A site built from strand residues and loops, with hydrophobic side chains interspersed among charged ones, poses a chemical problem: a binder must cover the greasy parts while satisfying the polar groups it takes out of water. The target here is a HypC/HybG/HupF family hydrogenase formation chaperone from the TACK group of archaea, and the binder is a nanobody.

Target sequence: MCLAVPAKVVEIVGDSAKVDFGSGVLREVNIALLEKVEKGNYVLVHAGYAIQLLDEKEAEETLRLWRELLEEAEIVGVEKDED

Starting nanobody: DVQLVESGGGLVQAGGSLRVSCAASGRTFSTITMGWFRQAPGKEREFVAAIIWVGGTTYYADSVKGRFTISRDSAKNTVYLQMNSLKPEDTAVYYCAASETYSNNKGRRISDYDYWGQGTQVTVSS

Folding the sequences together gives this model.
Amino acid sequence: MCLAVPAKVVEIVGDSAKVDFGSGVLREVNIALLEKVEKGNYVLVHAGYAIQLLDEKEAEETLRLWRELLEEAEIVGVEKDED
Amino acid sequence: DVQLVESGGGLVQAGGSLRVSCAASGRTFSTITMGWFRQAPGKEREFVAAIIWVGGTTYYADSVKGRFTISRDSAKNTVYLQMNSLKPEDTAVYYCAASETYSNNKGRRISDYDYWGQGTQVTVSS
């Protein structure tokens, strides 16, 4: 099962958005599964799709926990070594 | 905030053509979708056409496909509706609408839009 990764919506282009996973590097994801999306929203991304819109509190907590998980799971190598 | 100003409405004979335009000002750089709706006397406001600002993809109500064309000039933050082969049933007040929010309904619903113009009257005589 692939991880659902939180990201911030930076730019919207058609049915896609450029999102920031926290590094400043933007990646394109499909947002058509979500009824409404604005720039600045946070979303969970899975398999190239935004699958859930996070409210502000959920986004802050999810991003903090996600960074802690990634820092402690460096040895596990969940898709990070492929970059 | 976004301000929408429509122009180009008027009286035209059936079979004729008319072009209406809508200029967006203020915070128009955040525009995601613009569209046209219309409201005939005694009827609810209905979707006519929409354009997705980046990329320019367009959508039309079935009743106007092949006759109306929505287009944009992104340098002027202006959307146009070219109306050809006009019929008396096209008579309505035409409203421009704009949204800063992505909607997966592609701007076909009134609830997809945050900002509305005052409307411009189009009258098609038989």

Residues are numbered sequentially along each chain, not by an antibody scheme. All structures and outcomes come from a prediction model, and none has been confirmed by experiment. Every swap is in the nanobody, and each round is compared with the best design so far.

The first round tries S103K in CDR3, where the serine rests against target K36. The variant is far less likely to bind, by the model. No reliable pose emerges, so there are no new contacts to read, but placing one lysine beside another plausibly causes repulsion.

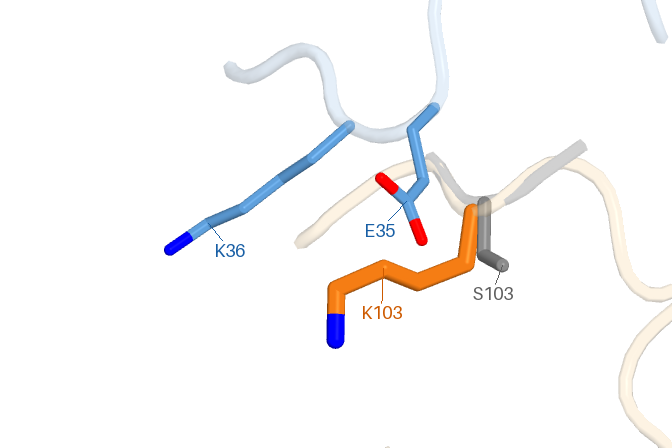
S103K is shown near target E35 and K36, with the old side chain gray, the new one orange and target residues blue. The close-ups each come from a single predicted structure, whose polar contacts are dashed; the text follows the consensus of the predictions, so the two can differ.

Next comes Y102N/K106N, both in CDR3. Y102 lies against target I12, D15, I31, A32 and V37, hydrogen-bonds to D15 and pairs its backbone with V37, while K106 forms a salt bridge with D15. The predicted chance of binding drops sharply. The pose is uncertain, and losing either the ring or the charge could be responsible.

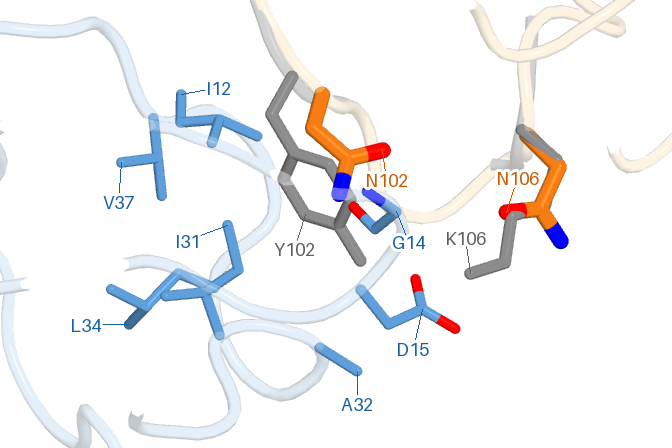
Y102N/K106N is overlaid on the earlier pose near target I12, D15, I31 and V37.

I52F/Y102W/S103K changes a CDR2 residue with no steady contact, enlarges the ring beside target I12 and replaces the serine at target K36. The model finds binding much less likely and cannot place the nanobody. S103K does comparable harm alone, so little is learned about its companions.

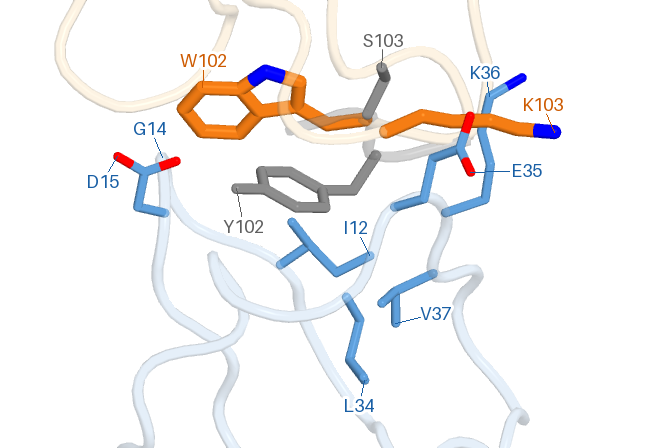
Y102W/S103K is superimposed on the earlier pose beside target I12, D15, K36 and V37.

N104S/R109T also lies in CDR3. N104 hydrogen-bonds to the backbone of target A32 and L34 and pairs its own backbone with target E35, which R109 meets in a salt bridge. Binding becomes far less likely in the model, with no dependable pose. The shorter side chains may fall short of these partners.

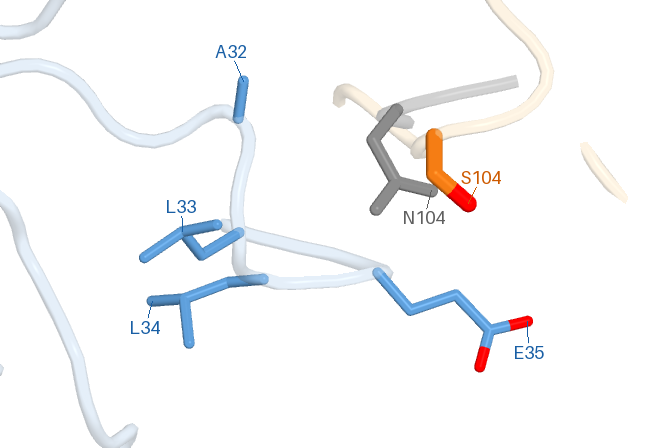
N104S is laid onto the earlier pose by target A32, L34 and E35.

Y102K changes only the tyrosine covering target I12, I31 and V37. This design is much less likely to bind, by the model, and its placement is unresolved. Lysine could in principle pair with target D15, but a thin, charged chain is probably a poor cover for hydrophobic surface.

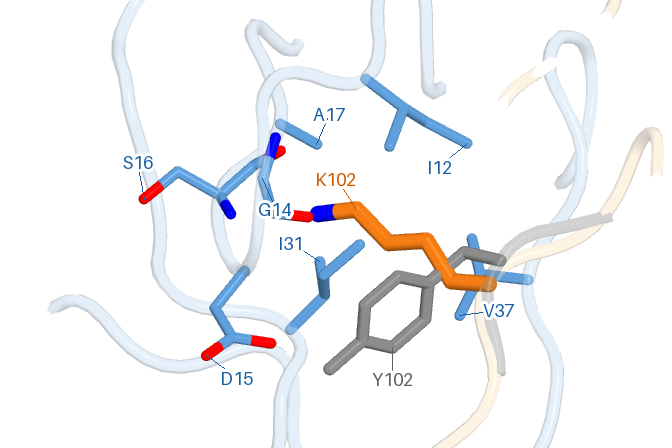
Y102K is overlaid on the earlier pose among target I12, D15, I31 and V37.

G55P replaces a CDR2 glycine that has no steady contact. The model rates the result more likely to bind, and it becomes the best design so far. P55 only grazes target G14, but neighboring V54 gains a backbone hydrogen bond with G14. Proline restricts the backbone, so it may hold the loop in a shape suited to that pairing.

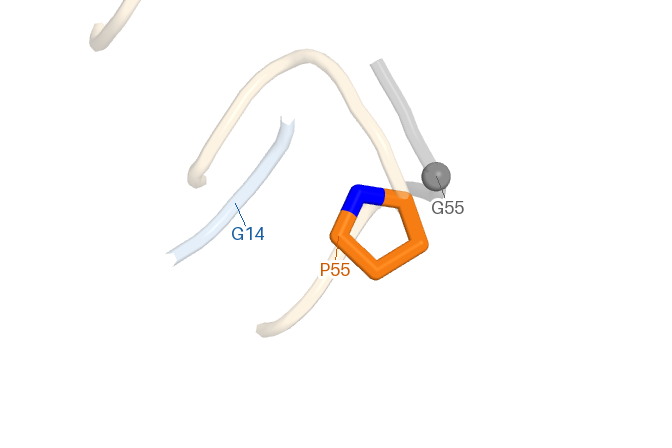
G55P is shown next to target G14.

I52Q/Y102W alters an isoleucine that now brushes target G14, along with the tyrosine at target I12 and D15. The modelled likelihood of binding falls steeply. Without a trustworthy pose, the contacts offer no explanation, and neither swap can be singled out.

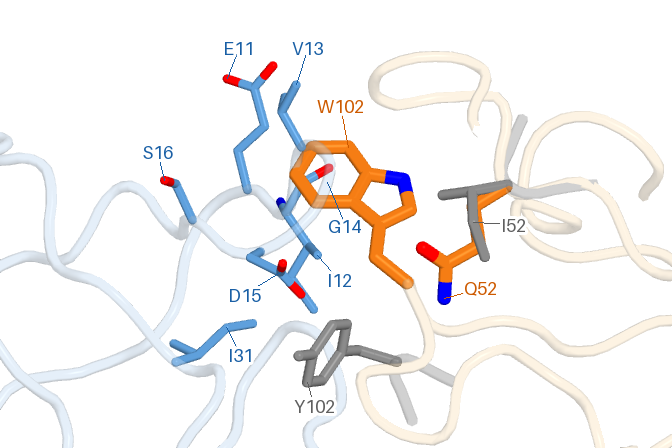
I52Q/Y102W is superimposed on the earlier pose near target I12, G14, D15 and I31.

I52Q/T101V pairs the same swap beside target G14 with one in CDR3, where T101 leans on target K36 and hydrogen-bonds to E38. By the model, the pair is far less likely to bind, and no clear pose forms. Valine resembles threonine in shape but lacks its hydroxyl, a plausible cost, though I52Q may contribute.

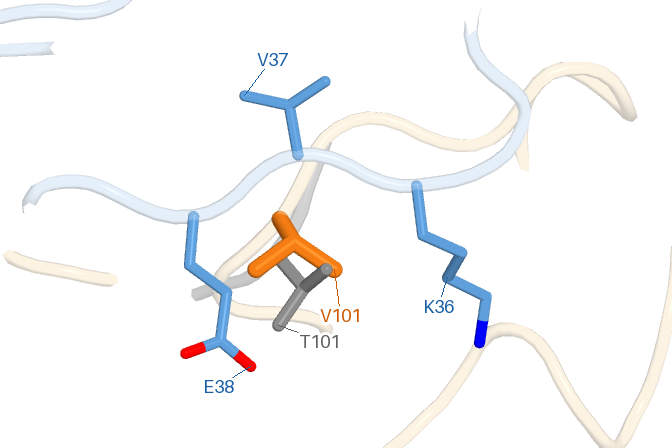
T101V is laid onto the earlier pose beside target K36, V37 and E38.

In V54L/S103H, the valine touches target V13 and pairs with the G14 backbone, while the serine now only skims target E35. This variant is more likely to bind, by the model, and both swaps are kept. L54 retains the valine's contacts and H103 settles against target K36, although nanobody S111 loses its backbone hydrogen bond to K36. Leucine may cover V13 better, and a mostly neutral histidine may offer packing without repulsion, but their effects cannot be separated.

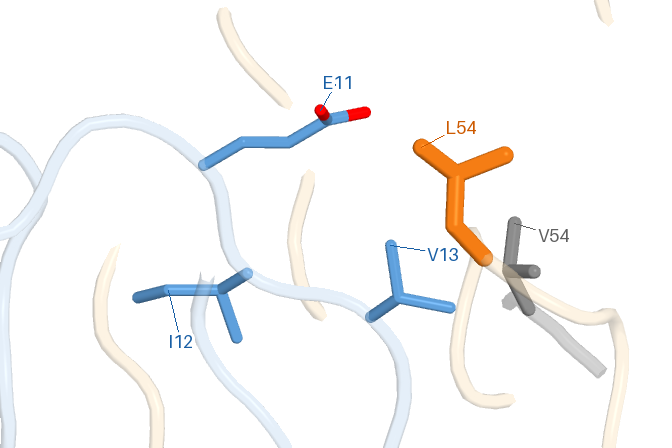
V54L is shown with target E11, I12 and V13.

P55K/Y102L/N104M replaces the proline lightly touching target V13 and G14, the ring on target I12, and the asparagine bonded to the target's A32 and L34 backbone. Predicted binding becomes much less likely. The pose is unreliable, perhaps because loop stiffness, aromatic surface and hydrogen bonding are given up together.

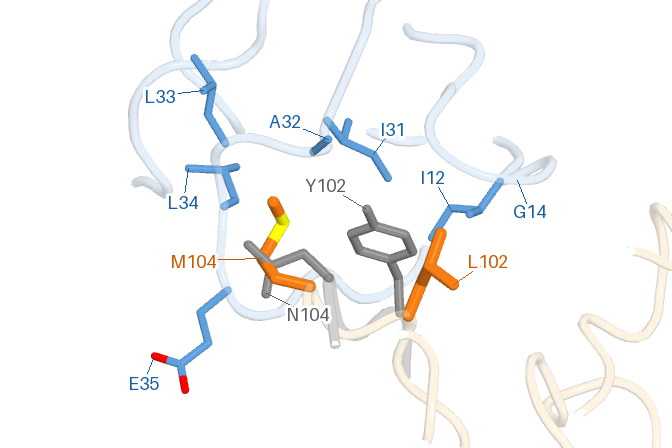
Y102L/N104M is overlaid on the earlier pose near target I12, I31, A32 and L34.

L54E/H103K/N104H changes the residues lying against target V13, K36 and E35, respectively. The model judges this design far less likely to bind and finds no firm placement. An acid beside hydrophobic V13, a lysine beside K36 and a ring in place of the amide are all possible causes.

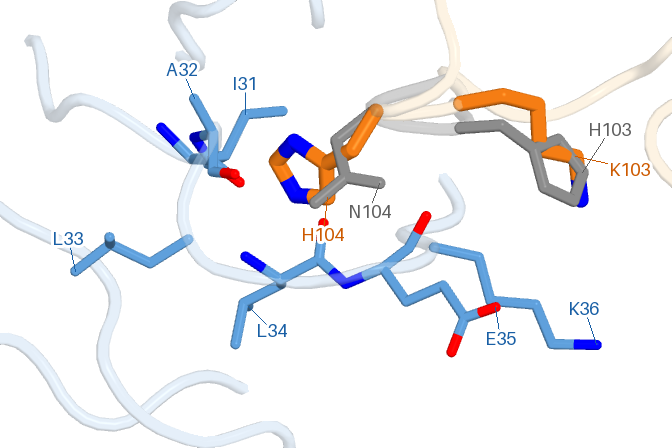
H103K/N104H is superimposed on the earlier pose by target A32, L34, E35 and K36.

N104F changes just the asparagine nestled along target A32, L34 and E35. The chance of binding plunges in the model, and the pose is undefined. Phenylalanine cannot replace the side chain's hydrogen bonds and may be too bulky so close to the target's backbone.

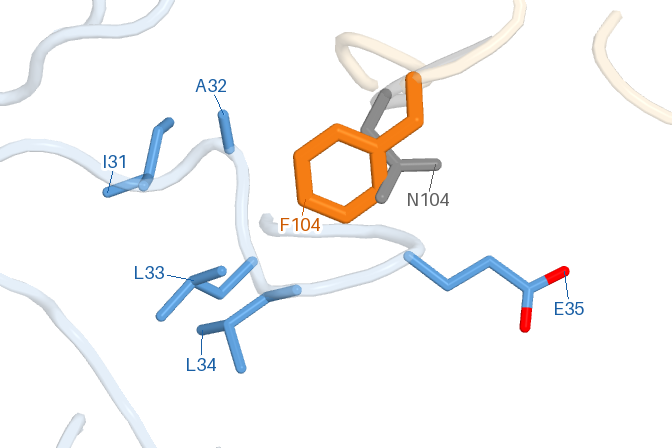
N104F is laid onto the earlier pose against target A32, L34 and E35.

F29D/K106H swaps a CDR1 phenylalanine with no steady contact and the lysine salt-bridged to target D15. The design is more likely to bind, by the model, and both swaps carry forward. H106 hydrogen-bonds to D15 and packs against it, while D29 makes glancing contact with target K39. A salt bridge to D15 therefore seems dispensable, though the gain could come from either swap.

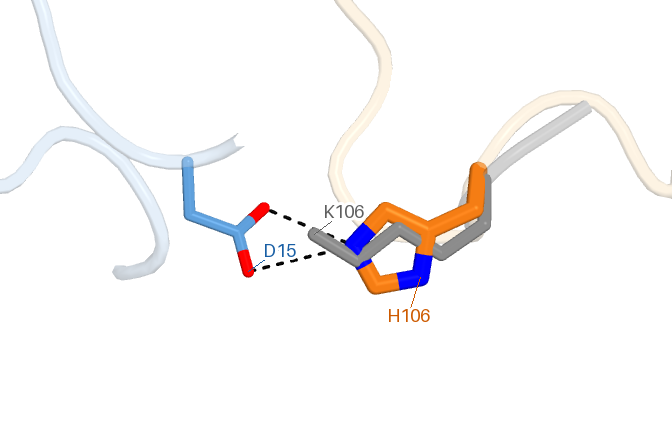
K106H is shown beside target D15.

T101Y/H103T replaces the residues resting on target K36, of which T101 also hydrogen-bonds to target E38. The model makes binding far less likely and settles on no pose. Tyrosine may be too long to preserve the E38 bond, and threonine may cover less of K36.

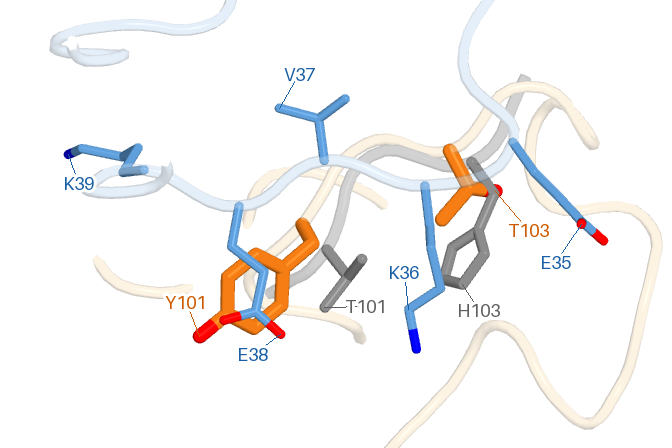
T101Y/H103T is overlaid on the earlier pose near target E35, K36 and E38.

I52Q/Y102W/I110A revisits the isoleucine grazing target G14 and the tyrosine on target I12 and D15, adding a swap at a CDR3 position with no steady contact. By the model, it is more likely to bind, and it becomes the best design so far. Q52 and W102 both hydrogen-bond to the target's G14 backbone. W102 keeps the tyrosine's contacts and also reaches target A32 and K36, while L54 now touches target E11. N104 loses its bonds to target A32 and L34, and A110 stays off the target.

I52Q/Y102W fares badly earlier, so context matters. The smaller A110 may let CDR3 accommodate tryptophan, but the swaps kept in the meantime could equally explain the reversal.

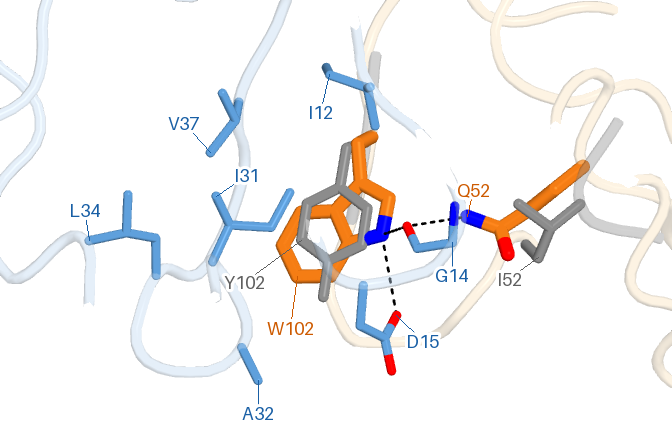
I52Q/Y102W is shown with target I12, G14, D15, I31 and V37.

W102R/H106N changes two residues hydrogen-bonded to target D15, including the ring covering target I12, I31 and V37. The variant is much less likely to bind in the model, with no credible pose. As with lysine, a charged chain at 102 probably suits this patch poorly, although H106N may share the blame.

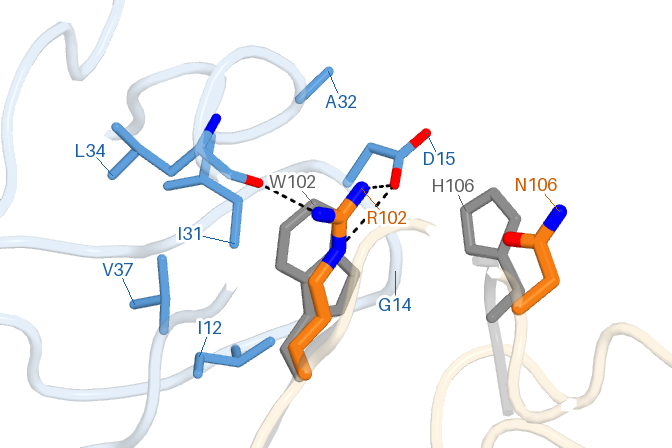
W102R/H106N is superimposed on the earlier pose near target I12, D15, I31 and V37.

P55M/H103Q/N104S replaces the residues packed against target V13, K36 and E35, respectively. Binding is far less likely, by the model, and the placement is uncertain. A looser CDR2 or thinner CDR3 packing could explain it.

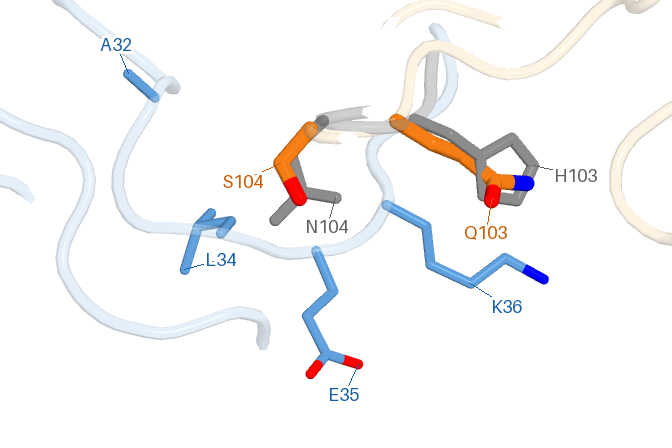
H103Q/N104S is laid onto the earlier pose by target L34, E35 and K36.

The best design overall carries F29D/I52Q/V54L/G55P/Y102W/S103H/K106H/I110A. It has a confidently predicted interface and is far more likely to bind than the starting nanobody, by the model.

Final nanobody: DVQLVESGGGLVQAGGSLRVSCAASGRTDSTITMGWFRQAPGKEREFVAAIQWLPGTTYYADSVKGRFTISRDSAKNTVYLQMNSLKPEDTAVYYCAASETWHNNHGRRASDYDYWGQGTQVTVSS

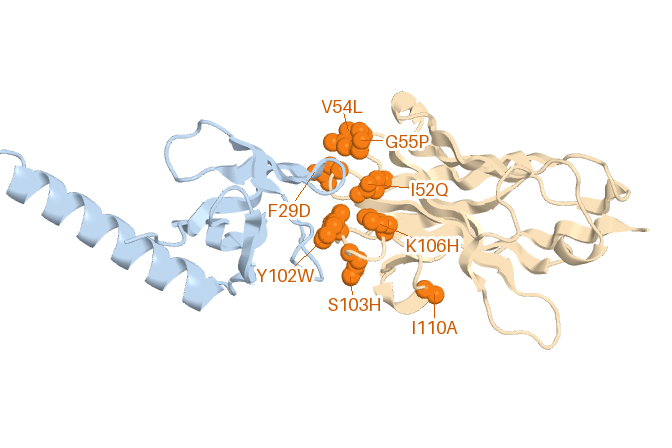
The whole final complex is shown with the target pale blue, the nanobody pale orange and side chains that differ from the start as orange spheres.

The predictions favor a large aromatic residue at nanobody position 102 that covers target I12, I31 and V37 and hydrogen-bonds to D15, with tryptophan succeeding in only one of the settings tried. Around it, they favor threonine at 101 for target E38, histidine at 103 against K36, asparagine at 104 along E35 and a hydrogen-bond donor such as histidine at 106 for D15. In CDR2, glutamine at 52, leucine at 54 and proline at 55 engage the target's E11 to G14 stretch, though only the proline's benefit is isolated. Backbone pairing with target G14, E35 and V37 is worth preserving. The clearest things to avoid, by the model, are lysine at 102 or 103 and a bulky hydrophobic ring at 104.